# Tuning a minibinder against an SCP2 domain protein

The target is an SCP2 sterol-binding domain-containing protein from a Candidatus Helarchaeota archaeon.

Target sequence: MDEIKGLVDRIYTDSNLKAEVASWIDKYDGKIIEFQIGESSISVILTKERWKLIEDSYPSPDVTFISSKEVFTDLIKGSLKISQGLKGEKLQVYGNFHDLKEFFEIIKKGR

Starting binder sequence: DIDDEIDRLEREWDRRYDLLVENNKRIQERIEARATTPQQQRLARELERQIFGSDPDPNSPFKPIDPNNPEEFDPAASEAALDIAEAAIDAA

The predicted pose of the binder on its target:
Amino acid sequence: MDEIKGLVDRIYTDSNLKAEVASWIDKYDGKIIEFQIGESSISVILTKERWKLIEDSYPSPDVTFISSKEVFTDLIKGSLKISQGLKGEKLQVYGNFHDLKEFFEIIKKGR
Amino acid sequence: DIDDEIDRLEREWDRRYDLLVENNKRIQERIEARATTPQQQRLARELERQIFGSDPDPNSPFKPIDPNNPEEFDPAASEAALDIAEAAIDAA
């Protein structure tokens, strides 16, 4: 939870990473990623100017990511690839998979 | 040999996964390029949600592209969905 907040805050503090988010969002008002990690649901709302975290589900997210806390931590650290997690059935993705990949790639750059 | 068969199935999974990833990137690029007005952009977002399954609609003509099961990915169905989406965007 706090790990996601810290990572996203670094992205929006770094002008280059913030520009990458803006390029990814492109013509949309924003992107919404729902994370169901363990028994918790959080939603990260990303716009070109700012971000917001809601400690709950969101009605129509662009993508929903589902995993255990361990799997999520391994993905953030880079010791597990999304493809490996999917193949091993350690995570599930519903919705726009490209948005999830973009988010994790930018997160990795801000580590 | 069971180990050889597992290796073959994993390579097939990887190949289908790579096709799905490239397909989804292409769809998003094509749809975004077609949607130039605000109205078209709102429709494009709705169509992407249906095509990628983030907002499933039982009345939708689209079968969602499912990254959890890449072995079921159907490129021909995906191209048909893209054609429908582009035509709908053009009409808006």

All structures and binding outcomes here are computed predictions, not measurements.

## Helix 1 near the target's Asn96

The first mutant is Gln28Asn/Ile31Leu. The binder's Gln28 hydrogen-bonds to the target's Asn96, while Ile31 makes no lasting contact. The variant's predicted affinity increases, and it becomes the parent sequence for further changes. Asn28 keeps the hydrogen bond and also rests against target His98. The shorter amide may fit better here, though its effect cannot be separated from that of Leu31, which stays off the interface.

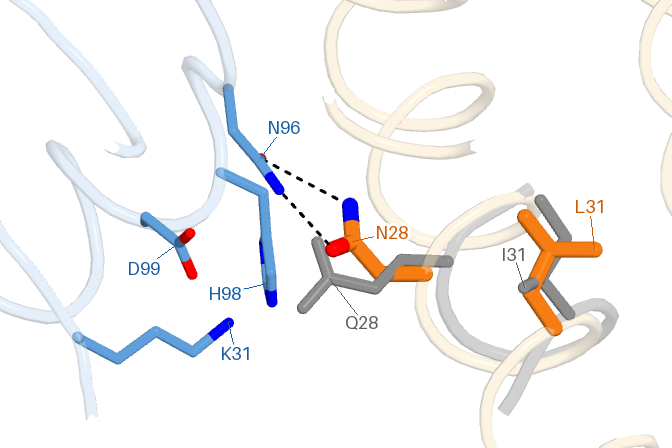
Gln28Asn/Ile31Leu, with old side chains in gray, new ones in orange, and target Lys31, Asn96, His98 and Asp99 in blue. Only one of the repeated predictions is pictured each time, with dashes for its possible hydrogen bonds; the text goes by what most predictions agree on, which may be fewer bonds.

## Around the target's Asp62 and His98

Ser54Ala changes a loop serine that hydrogen-bonds to the backbone of target Pro61 and lies against Asp62. It is predicted to make a better binder and is carried forward. Ala54 only grazes the target, but the binder's Arg49 gains hydrogen bonds to the backbone of target Ser60 and Pro61. Removing the hydroxyl may free that backbone for the arginine.

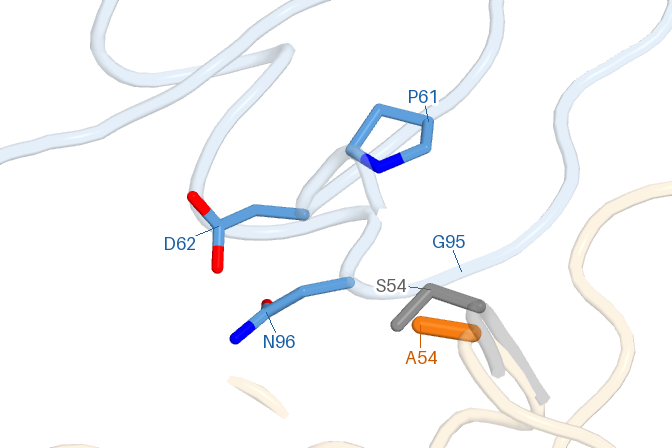
Ser54Ala beside target Pro61, Asp62 and Gly95.

Next is Arg45Asp/Asp55Pro. Arg45, in helix 2, leans on target Tyr28, hydrogen-bonds to the Gly30 backbone and forms a salt bridge with Asp62; the binder's Asp55 brushes target Ser60. Computationally, this mutant binds far less well than the parent sequence. Asp45 still meets Tyr28 but sets a negative charge beside Asp62. Repulsion is a likely cause, although proline could also strain the loop.

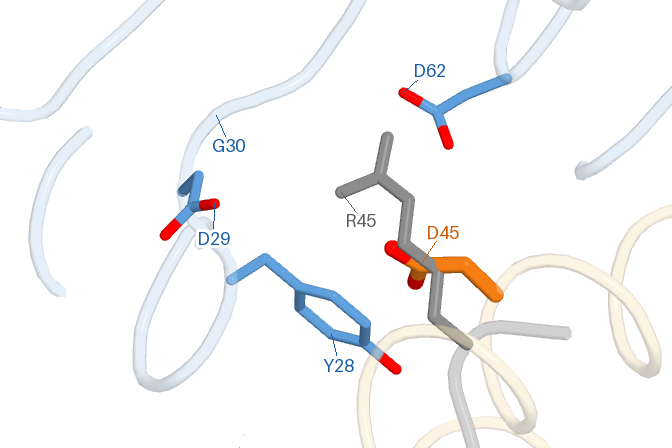
Arg45Asp beside target Tyr28, Gly30 and Asp62.

Asn28Arg/Ala54Ser replaces the asparagine touching target Asn96 and His98 and returns the lightly engaged Ala54 to serine. Modelled target engagement is greatly reduced. Arg28 reaches target Asp99 and the Trp24 backbone, but gives up Asn96 and approaches the positive Lys31. Ser54 now contacts target Val93 and Tyr94. The new salt bridge apparently cannot offset the costs, which may include undoing Ser54Ala.

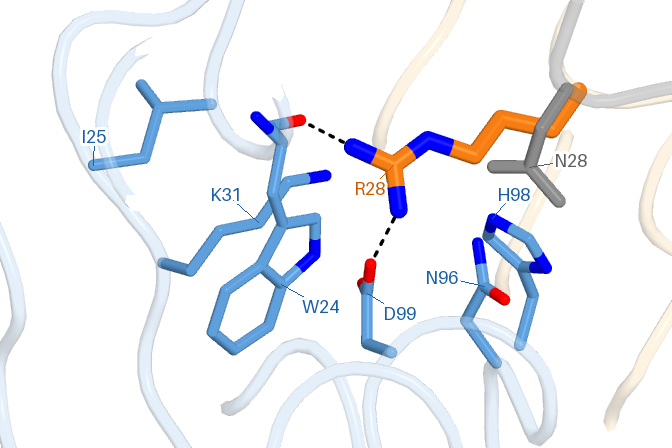
Asn28Arg among target Trp24, Lys31, Asn96, His98 and Asp99.

## The rim of the interface and beyond

Asn69His/Ala92Val alters two binder loop residues with no persistent target contact. Predicted affinity is maintained, and the parent sequence stays as it is. Neither new side chain engages the target, which probably explains the indifference.

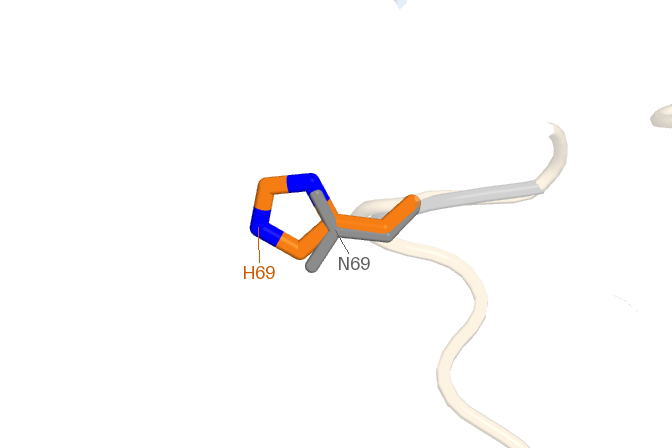
Asn69His, with no target residue near enough to draw.

Ala44Gly/Asn69His pairs the same histidine with a change at Ala44, which skims target Tyr28. Binding is predicted to be essentially unchanged, and the pair is not kept. Gly44 loses touch with the target, while the binder's Arg45 trades its salt bridge to target Asp62 for a hydrogen bond to the Lys27 backbone. Gains and losses may roughly cancel.

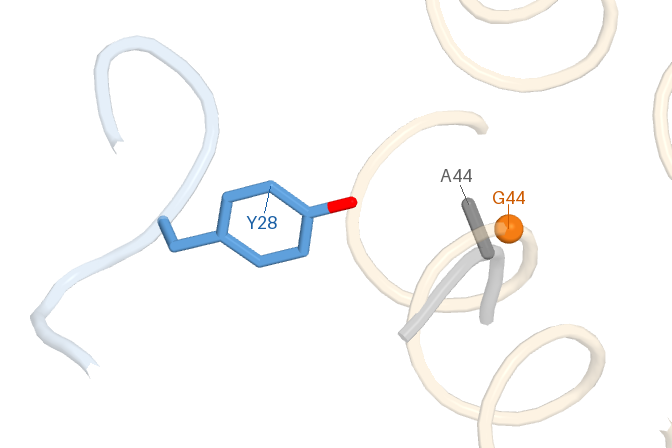
Ala44Gly beside target Tyr28.

Asn69His/Ser78Ala combines the histidine with a change in helix 3, where Ser78 also lies off the interface. In the model, this mutant compares favorably with the parent sequence and replaces it. Neither new residue contacts the target, yet the binder's Asn24 gains hydrogen bonds to target Asn96 and the backbone of Phe97 and His98, while binder Arg49 loses a salt bridge to target Asp62. Alanine may steady its helix, but it is never tested alone, and the contacts offer no direct explanation.

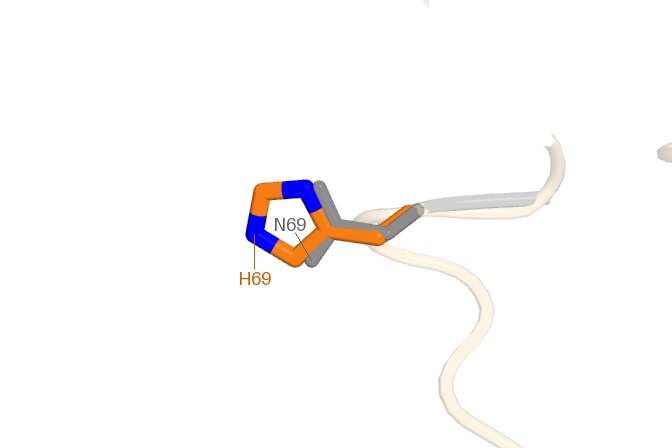
The Asn69His site, with no target residue within drawing range.

## Along the target's Ser83 to Phe97 surface

Phe52His changes a helix 2 residue that covers target Gly95 and Asn96 and shares a backbone-to-backbone hydrogen bond with Gly95. Predicted engagement is reduced. His52 retains only the Asn96 contact, and the binder's Asn24 loses its hydrogen bonds to the target. The larger, nonpolar phenyl ring probably sits better over glycine, which has no side chain to shield its backbone.

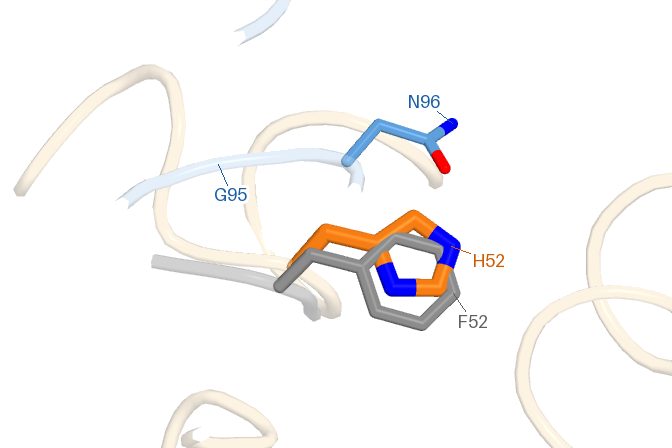
Phe52His beside target Gly95 and Asn96.

Trp13Tyr replaces a helix 1 tryptophan lying across target Ser83, Leu86 and Lys87. The variant's computed affinity decreases sharply. Tyr13 reaches only Lys87, suggesting that a single ring cannot cover this target helix as the broad indole does.

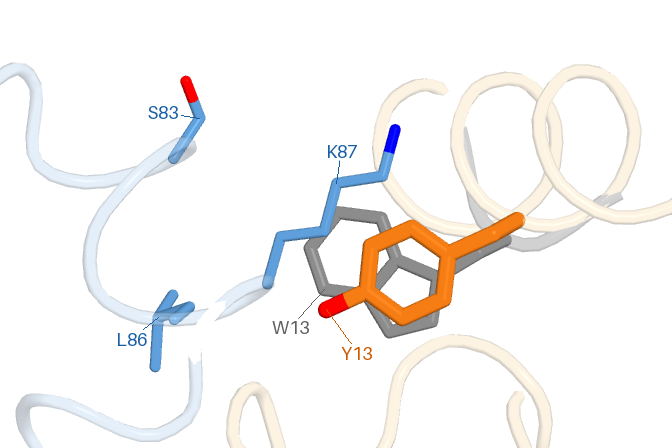
Trp13Tyr against target Ser83, Leu86 and Lys87.

Arg45Met/Asn68His changes the arginine that links target Tyr28, Gly30 and Asp62, along with a loop asparagine that touches target Gln92 and hydrogen-bonds to the Val93 backbone. The result is predicted to be a much poorer binder. His68 keeps those contacts and adds packing with target Leu86 and Val93, whereas Met45 holds only Tyr28. Losing arginine's polar interactions may be the main cost, but either change could contribute.

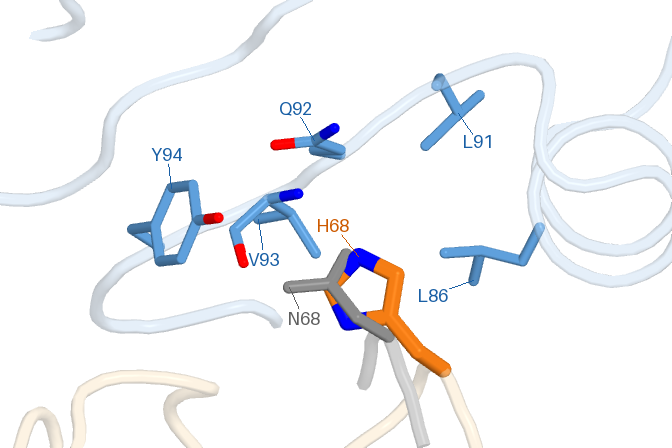
Asn68His beside target Leu86, Gln92 and Val93.

Asn68Gln alone lengthens the amide next to target Gln92 and Val93 by one carbon. Computationally, it binds less well than the parent sequence. Gln68 preserves both interactions and adds target Tyr94, so the contacts do not explain the decline. A more flexible side chain may cost more to hold in place.

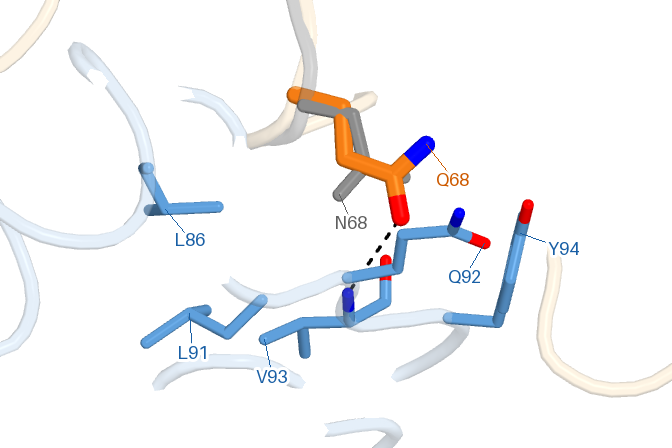
Asn68Gln beside target Gln92, Val93 and Tyr94.

## The polar faces of helices 1 and 2

In Lys25Glu/Arg45His, the original lysine rests on target His98, and the arginine spans target Tyr28, Gly30 and Asp62. Modelled engagement is comparable to that of the parent sequence, which is retained. Glu25 still meets His98, and His45 touches Tyr28 while hydrogen-bonding to Asp62. Histidine may therefore stand in for arginine by supplying both packing and a hydrogen-bond donor.

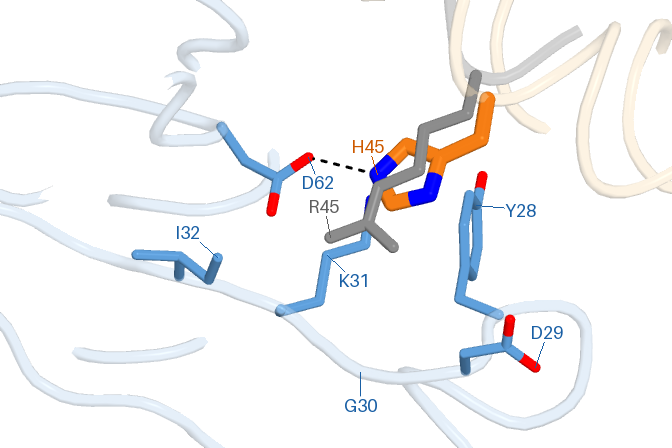
Arg45His beside target Tyr28, Gly30 and Asp62.

Asn24Ala/Arg49Gln changes two hydrogen-bonding residues: Asn24 engages target Asn96, Phe97 and His98, and Arg49 the backbone of target Ser60 and Pro61. Predicted affinity falls steeply. Gln49 reproduces the arginine's contacts, but Ala24 scarcely reaches the target, and the binder's Asn28 also lets go of Asn96. Loss of this polar network is a plausible cause, though the missing charge at position 49 may matter too.

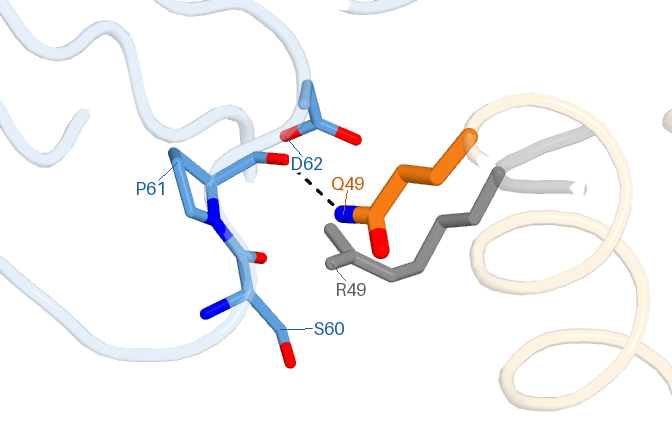
Arg49Gln beside target Ser60, Pro61 and Asp62.

Leu20Glu/Ala54Arg puts charges at two sites of light contact, Leu20 by target Phe97 and Ala54 by target Pro61, Asp62 and Gly95. The mutant is predicted to be a far weaker binder. The model finds no reliable bound arrangement, so new contacts cannot be read. Crowding at position 54 or a charge beside the phenyl ring could be responsible.

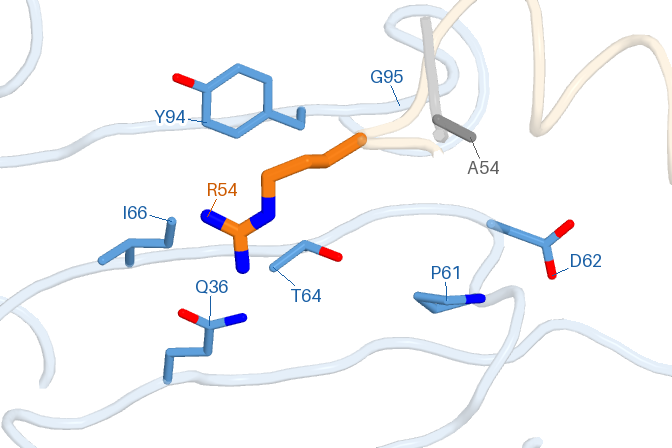
Ala54Arg near target Pro61, Asp62, Tyr94 and Gly95.

Leu20Gln/Arg45Ile replaces the same leucine near target Phe97 and the arginine paired with target Asp62. In the model, it compares very unfavorably with the parent sequence. Gln20 has no stable contact, and Ile45 keeps only target Tyr28. Like methionine, isoleucine offers no side-chain hydrogen bond, which may explain part of the drop, although the two changes are not separated.

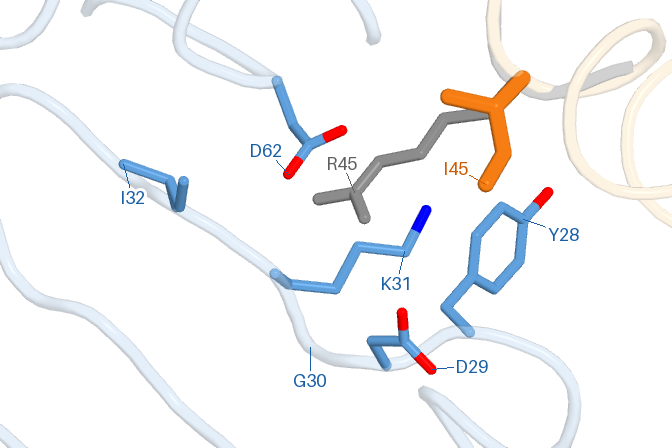
Arg45Ile beside target Tyr28, Gly30 and Asp62.

Asn24Gln/Glu32Phe extends the asparagine bonded to target Asn96, Phe97 and His98. It also replaces Glu32, which touches target Tyr28, bonds through its backbone to Lys27 and sits near the like-charged Asp26. Predicted engagement is greatly reduced. Gln24 now bonds to the backbone of target Gly95 and Phe97, and Phe32 keeps only Tyr28. The binder's Asn28 and Glu48 lose their hydrogen bonds to the target, so disruption probably outweighs any relief of charge repulsion.

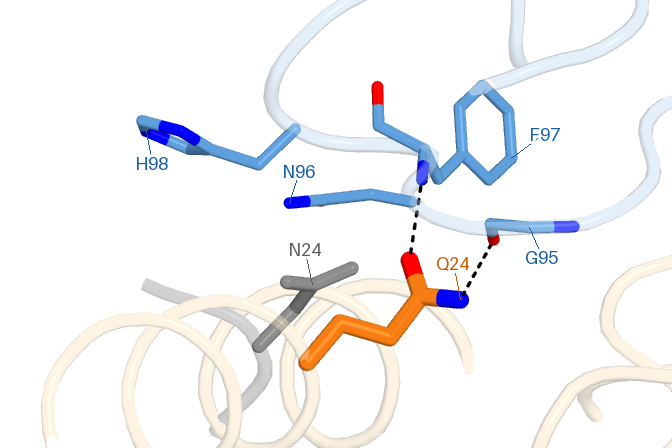
Asn24Gln beside target Gly95, Asn96, Phe97 and His98.

## The interface as a whole

The best design carries Gln28Asn/Ile31Leu/Ser54Ala/Asn69His/Ser78Ala. It is predicted to bind far better than the starting binder, with a confidently modelled interface.

Final sequence: DIDDEIDRLEREWDRRYDLLVENNKRINERLEARATTPQQQRLARELERQIFGADPDPNSPFKPIDPNHPEEFDPAAAEAALDIAEAAIDAA

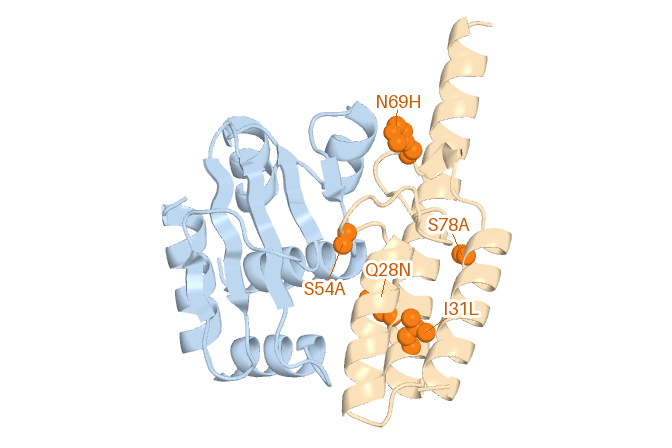
The final complex, with the target pale blue, the binder pale orange and side chains that differ from the start as orange spheres.

The predictions favor large aromatic residues at two binder positions: Trp13 across target Ser83, Leu86 and Lys87, and Phe52 over target Gly95 and Asn96. The binder's Tyr17, Val21 and Pro67 surround target Phe97, and its Asp14 pairs with target Lys87, though these positions are untested.

Short amides are favored at binder positions 24 and 28, facing target Asn96, and at 68, facing the target's Val93 backbone. Position 45 appears to want a side chain that both packs against target Tyr28 and donates a hydrogen bond, as arginine or histidine can. Alanine suits position 54, apparently leaving the target's Ser60 and Pro61 backbone to binder Arg49.

The predictions argue against shrinking the aromatic anchors, lengthening the amides, or placing acidic or purely hydrophobic residues at position 45, although much of the evidence on the last two points comes from paired changes. Extra contacts alone do not ensure better predicted binding, especially when they come at the expense of the hydrogen bonds around target Asn96.